The binder covers a surface of strands and loops on a (2Fe-2S) ferredoxin domain-containing protein from Acidobacteriota, where oily side chains mix with polar and charged ones. The starting design is a 78-residue minibinder that lays two helices across it.

Target: MTRPEKLVAHILVCAHKTCLRQGARDVAKELKQCLRENDLKRRVMLTAVDCLDQCGDGPLAVVYPDGVWYGDLEVEDARRIVEEHIIEGRVVRNRVLCMMRKEDVE

Starting binder: SRAERIRKMLLKNFMKIYKDFREYGFSKKEIREMFLIYLEDFYLALIKMPGFSKKEAKKIIDKIEEELNKKYGGLLNH

Here is the predicted structure of the unmutated complex.
Amino acid sequence: MTRPEKLVAHILVCAHKTCLRQGARDVAKELKQCLRENDLKRRVMLTAVDCLDQCGDGPLAVVYPDGVWYGDLEVEDARRIVEEHIIEGRVVRNRVLCMMRKEDVE
Amino acid sequence: SRAERIRKMLLKNFMKIYKDFREYGFSKKEIREMFLIYLEDFYLALIKMPGFSKKEAKKIIDKIEEELNKKYGGLLNH
């Protein structure tokens, strides 16, 4: 087994046609670039997924284990997610659609 | 139906995520732990969306769990 380190995060990025028309390809490319630049490719997994039923608010991404759903993403937001959220532990609050917390469960 | 479309789409996403985790070197036990988190998160997302009751959302998630167990040898069994 060649996994070198435990994952610190898993980013799901929507690659559905609607999100792609909203610029999701460029957002995903920037996420990959930023992860590479910060030596995080082995510690952060990025998965392109199909529609998350929120495509009207795209481009979308979700960061786990935190469960923070981001929408209306632009390319510079990808850098903020990596640098602020992943590296520094600060959520990029102006792009949050919702946060899945225990208090929201009924 | 909307519910069937969402179920199929989420299932496809879980299968892709499973593959990624296995290629990354995660065991089935480790994947189970992450999938429990994702399933709860997607349940919460469904009940926050217009048009789904808690009962409908649970039915969708339960069906996804059933299909993942079938495909991956009881992955989510208790």

All structures and outcomes here are model predictions, untested by experiment. Each round mutates the template, the best binder so far, and is judged against it.

## Round 1: position 41

True or false: mutating aspartate 41 to asparagine would boost the binder's affinity for the target?

Prediction: False; affinity stays about level. On the second helix, the amide keeps the acid's hydrogen bonds to target Tyr64 and Trp69, though it loses touch with Met100. The charge appears dispensable, and the template is unchanged.

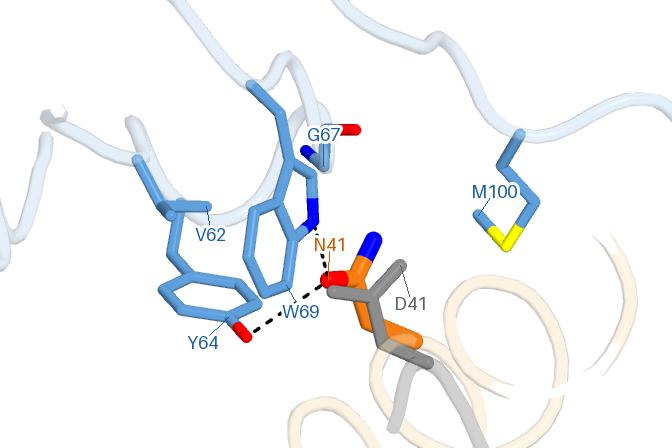
Aspartate 41 to asparagine beside target Tyr64, Trp69 and Met100, with the old side chain gray, the new orange and target residues blue. These views use one predicted model apiece and draw its polar contacts as dashes; some don't hold up in repeat predictions, and the text doesn't count them.

## Round 2: position 26

Would you expect phenylalanine 26 to leucine to destabilise the complex?

Prediction: No, stability likely stays about the same. In the loop between the helices, the ring rests against target Leu7, whereas leucine only grazes Arg3. That packing seems expendable here. The template keeps Phe26.

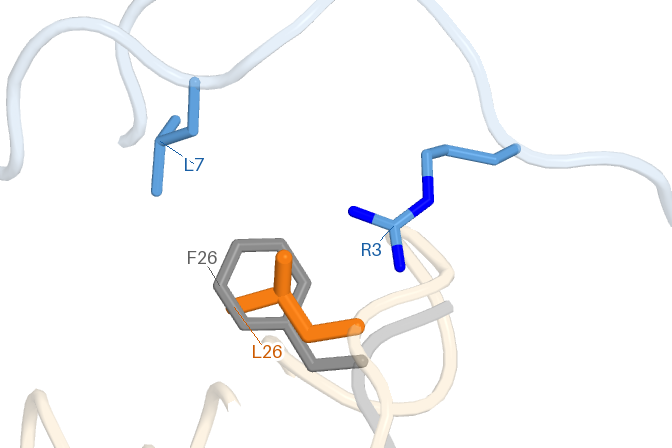
Phenylalanine 26 to leucine, with target Arg3 and Leu7.

## Round 3: positions 5, 17 and 20

What would you expect from arginine 5 to tyrosine, isoleucine 17 to threonine and aspartate 20 to alanine together?

Prediction: Weaker binding, likely. On the first helix, Ile17 gives up its packing against target His10 and Leu12, and Asp20 its hydrogen bond to target Thr47. Their smaller replacements hardly reach the surface, while position 5 makes little contact either way. Blame cannot be divided, and all three are dropped.

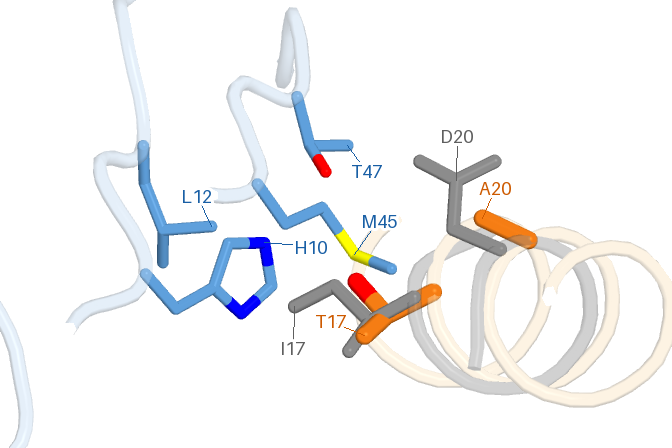
Isoleucine 17 to threonine and aspartate 20 to alanine, with target His10, Leu12, Met45 and Thr47.

## Round 4: position 24

How does tyrosine 24 to arginine change binding?

Prediction: It boosts binding. Near the end of the first helix, both side chains lie against target Met45 and hydrogen-bond to the backbone of Lys41. Arginine also bonds to the target's Val44 backbone, probably because its flexible tip offers several donors. Arg24 joins the template.

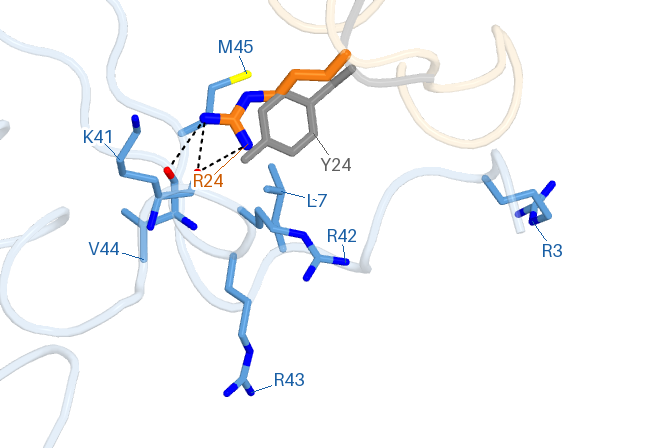
Tyrosine 24 to arginine, with target Lys41, Val44 and Met45.

## Round 5: position 50

True or false: proline 50 to lysine would raise affinity?

Prediction: True, affinity goes up. Proline, at the end of the second helix, has no lasting contact. Lysine forms a salt bridge with target Asp53, hydrogen-bonds to its backbone and leans on Gln54. Binder Arg5 also pairs with Asp53, suggesting that this loop welcomes positive charge. Lys50 is carried forward.

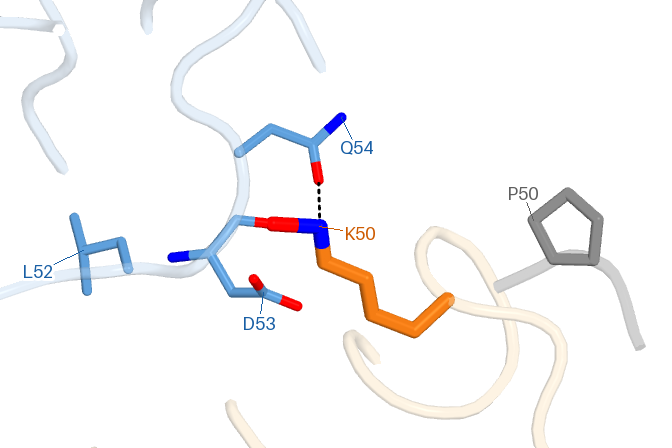
Proline 50 to lysine near target Leu52, Asp53 and Gln54, with the old binder laid onto the new pose.

## Round 6: positions 34, 41 and 45

Would you expect methionine 34 to tyrosine, aspartate 41 to asparagine and alanine 45 to glutamate to destabilise the complex?

Prediction: No, it is likely stabilised. Met34 only brushes target His10, whereas Tyr34 packs against target Leu7 and hydrogen-bonds to its backbone. Further along the second helix, Glu45 takes over the bonds to target Tyr64 and Trp69 from position 41, which still touches Tyr64. No single mutation can claim the gain, and all three enter the template.

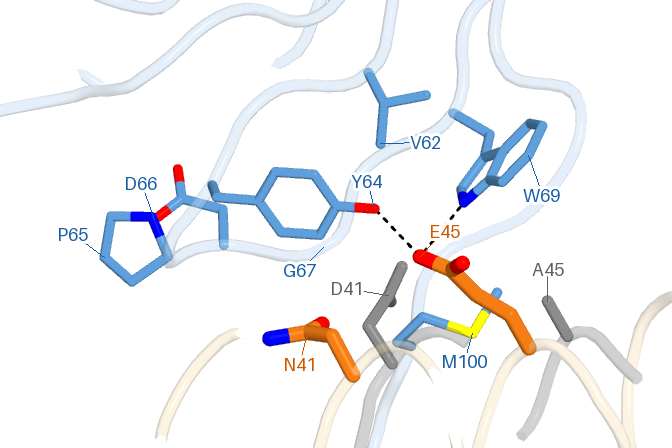
Aspartate 41 to asparagine and alanine 45 to glutamate, with target Tyr64, Trp69 and Met100.

## Round 7: position 47

What would you expect if isoleucine 47 to valine were applied?

Prediction: Roughly unchanged binding. One carbon shorter, valine loses contact with Val105 near the target's C-terminus, and binder Lys50 loses its salt bridge. Neither loss appears costly here. The template keeps Ile47.

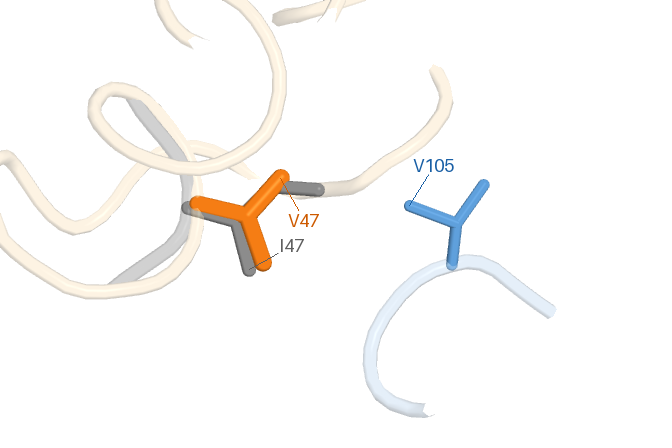
Isoleucine 47 to valine, with target Val105.

## Round 8: position 41

Briefly, how does asparagine 41 to lysine change binding?

Prediction: It erodes binding. Lysine keeps the contact with target Tyr64, reaches Gly67 and hydrogen-bonds to the Asp66 backbone. Meanwhile, the binder's first helix trades contacts around target Asp50 to Asp53. The longer side chain may shift the binder, but the contacts offer no clear explanation. Asn41 stays.

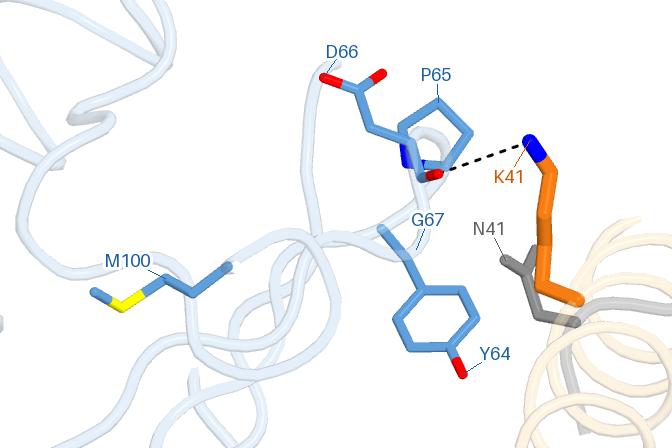
Asparagine 41 to lysine, with target Tyr64, Asp66 and Gly67.

## Round 9: position 21

True or false: phenylalanine 21 to tryptophan would boost affinity?

Prediction: False; affinity goes down. Both rings pack from the first helix against target Leu7 and Met45, but with tryptophan, binder Tyr34 loses its hold on Leu7. The larger ring probably crowds their shared site. Phe21 stays.

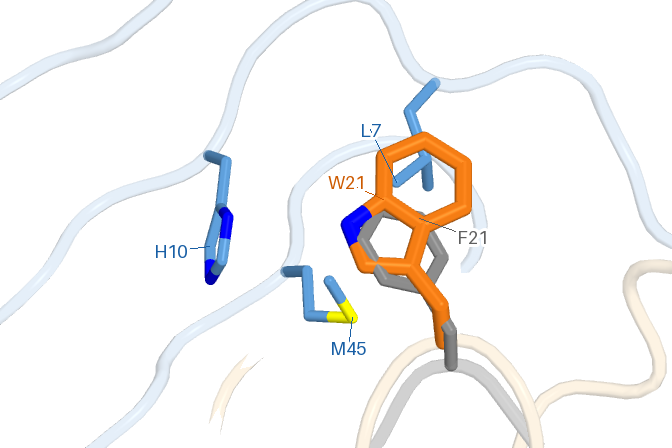
Phenylalanine 21 to tryptophan, with target Leu7, His10 and Met45.

## Round 10: position 34

Would you expect tyrosine 34 to threonine to destabilise the complex?

Prediction: Yes, it is likely destabilised. Threonine seems too short to reach target Leu7, losing both the packing and the backbone hydrogen bond. This single mutation supports a role for Tyr34, which remains in the template.

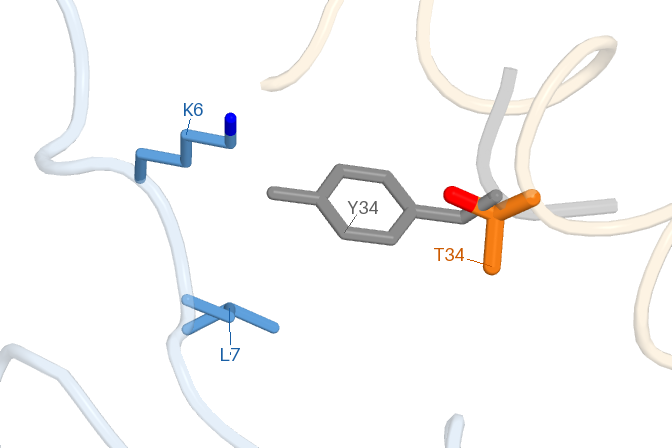
Tyrosine 34 to threonine, with target Lys6 and Leu7.

## Round 11: positions 41, 48 and 49

What would you expect from asparagine 41 to serine, lysine 48 to leucine and methionine 49 to lysine together?

Prediction: Much weaker binding, probably. Ser41 adds a hydrogen bond to target Tyr64, but Leu48 cannot keep lysine's salt bridge to target Asp104 or its bond to the Met99 backbone. Met49 nestles among target Gln54, Trp69, Cys98 and Met100, whereas lysine touches only Cys98. Either loss could matter, and the set is discarded.

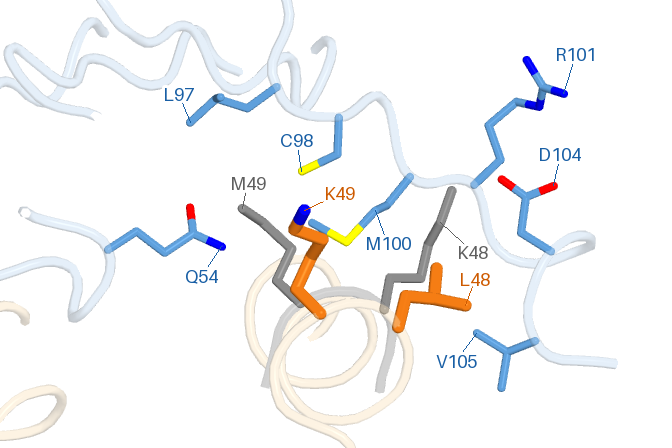
Lysine 48 to leucine and methionine 49 to lysine, with target Gln54, Cys98, Met100 and Asp104.

## Round 12: position 44

How does leucine 44 to tyrosine change binding?

Prediction: It weakens binding. Leucine, on the second helix, fits against target Met100, Lys102 and Val105. Tyrosine gains a hydrogen bond to target Glu106 but leaves Met100, apparently a poor exchange for oily packing. Leu44 stays.

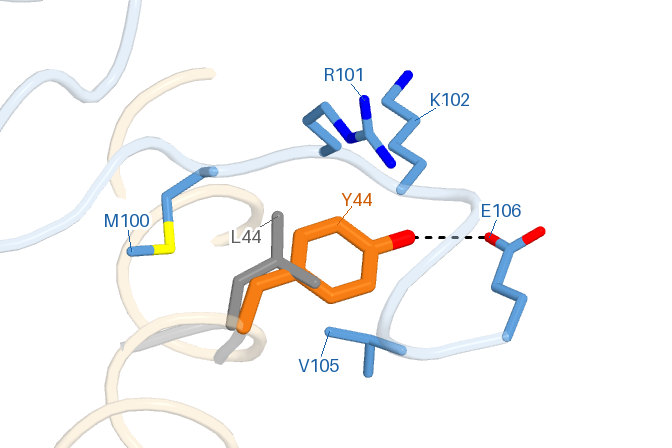
Leucine 44 to tyrosine, with target Met100, Lys102, Val105 and Glu106.

## Round 13: position 26

True or false: phenylalanine 26 to glutamate would raise affinity?

Prediction: False; affinity falls. Glutamate keeps contact with target Pro4 but leaves Leu7, and binder Arg24 abandons the backbone of target Lys41 and Val44 for that of Glu5. Leucine was tolerated earlier without the Leu7 contact, so the charge, perhaps by diverting Arg24, is the likelier problem. Phe26 stays.

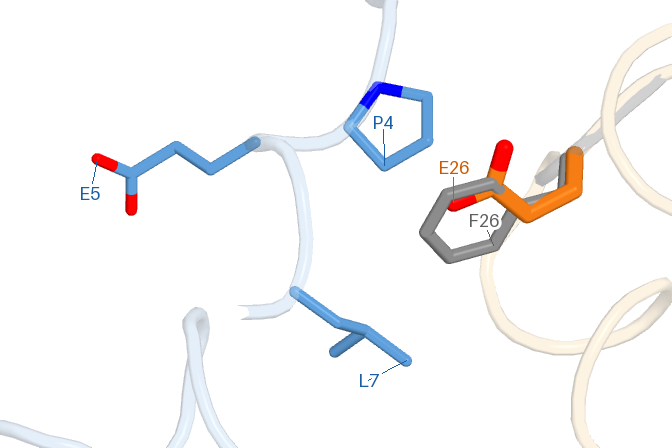
Phenylalanine 26 to glutamate, with target Pro4, Glu5 and Leu7.

## Round 14: position 17

Would you expect isoleucine 17 to glutamate to destabilise the complex?

Prediction: Yes, likely by a large margin. Glutamate still lies against target His10 and Leu12, but burying a charge there probably carries a steep cost. Binder Glu45 also loses its hydrogen bonds to target Tyr64 and Trp69. Ile17 stays.

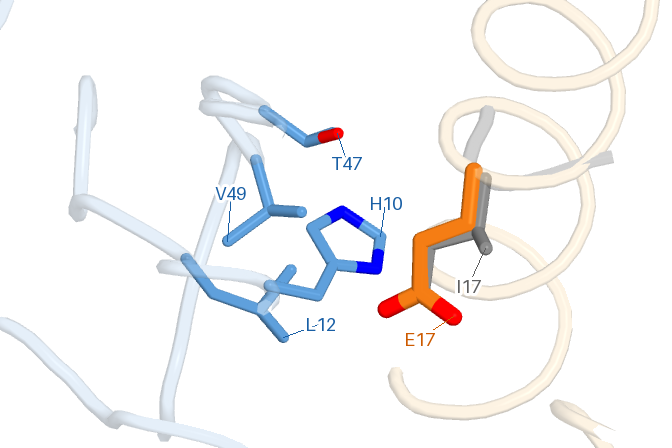
Isoleucine 17 to glutamate, with target His10 and Leu12.

## Round 15: positions 45, 49 and 50

What would you expect from glutamate 45 to alanine, methionine 49 to glutamine and lysine 50 to isoleucine together?

Prediction: Weaker binding, likely. Ala45 cannot hydrogen-bond to target Tyr64 or Trp69. Gln49 bonds to target Gln54 but leaves Cys98 and Met100, and Ile50 replaces lysine's salt bridge and hydrogen bonds with simple packing. Any of these may contribute, and none is kept.

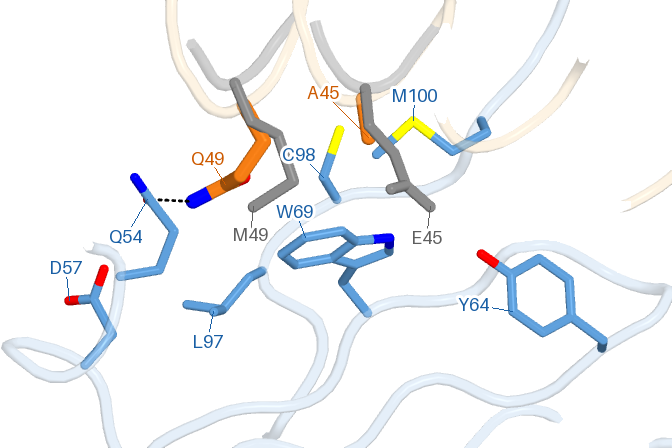
Methionine 49 to glutamine and glutamate 45 to alanine, with target Gln54, Tyr64, Trp69, Cys98 and Met100.

## Round 16: positions 34, 48 and 50

Briefly, how do tyrosine 34 to arginine, lysine 48 to arginine and lysine 50 to glutamate change binding together?

Prediction: They erode it severely. All three new side chains only skim the target, forfeiting the bonds to its Leu7, Asp104 and Asp53, respectively. Glu50 may also be repelled by Asp53, though its share is unknown. The template is unchanged.

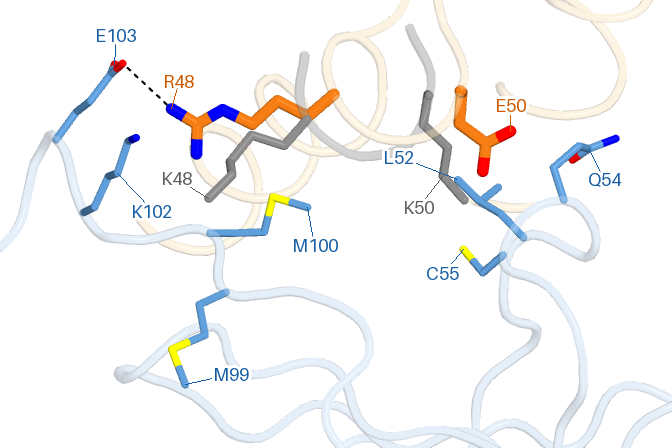
Lysine 48 to arginine and lysine 50 to glutamate, with target Leu52, Gln54, Met99 and Met100.

## Round 17: position 38

True or false: tyrosine 38 to tryptophan would boost affinity?

Prediction: False; affinity goes down. From the second helix, both residues hydrogen-bond to target His10 and pack against His10 and Tyr64, so the contacts leave the drop unexplained. Tyr38 stays.

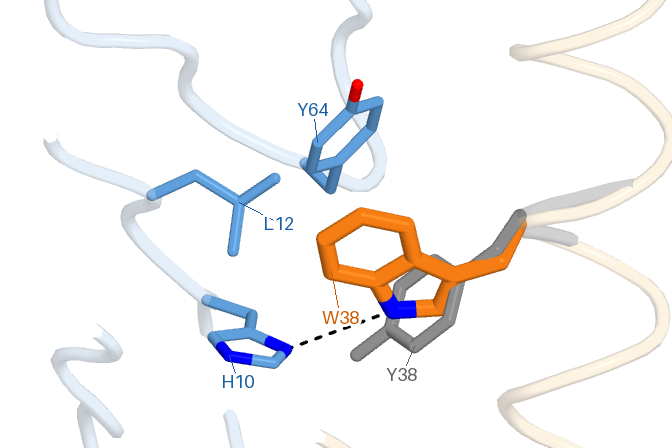
Tyrosine 38 to tryptophan, with target His10, Leu12 and Tyr64.

## What this target wants

The best design is the template from round 6, carrying Arg24, Tyr34, Asn41, Glu45 and Lys50. It is predicted to bind far better than the start, with a confidently modelled interface.

Final binder: SRAERIRKMLLKNFMKIYKDFRERGFSKKEIREYFLIYLENFYLELIKMKGFSKKEAKKIIDKIEEELNKKYGGLLNH

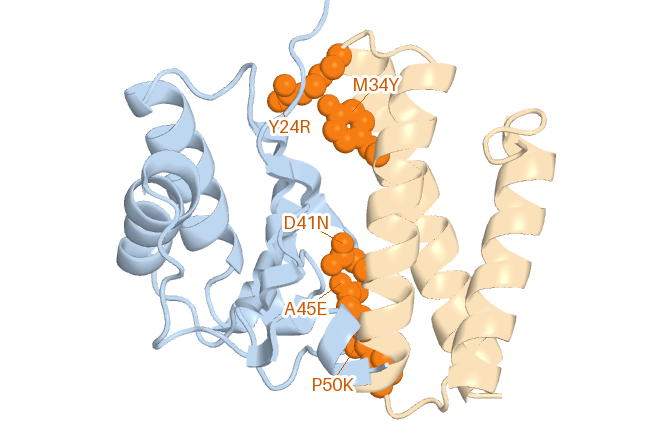
The final complex, with the target pale blue, the binder pale orange and side chains that differ from the start as orange spheres.

The predictions favor an oily center: binder Ile17 against target His10 and Leu12, Phe21 against Leu7 and Met45, and Tyr38 against His10 and Tyr64. Binder Leu44, and possibly Met49, supplies useful packing around target Met100.

Around these, they favor side chains long enough to reach polar partners: binder Arg24 to the target backbone at Lys41, Arg42 and Val44, Tyr34 to the Leu7 backbone, and Lys50 to Asp53. Binder Asp20, Glu45 and Lys48 bond to target Thr47, Tyr64 and Trp69, and Asp104, respectively, though their value is seen only in combined mutations.

Leucine at binder position 26 and valine at 47 appear tolerated. The predictions argue against glutamate at 17 or 26, lysine at 41, threonine at 34, and bulkier side chains at 21, 38 or 44.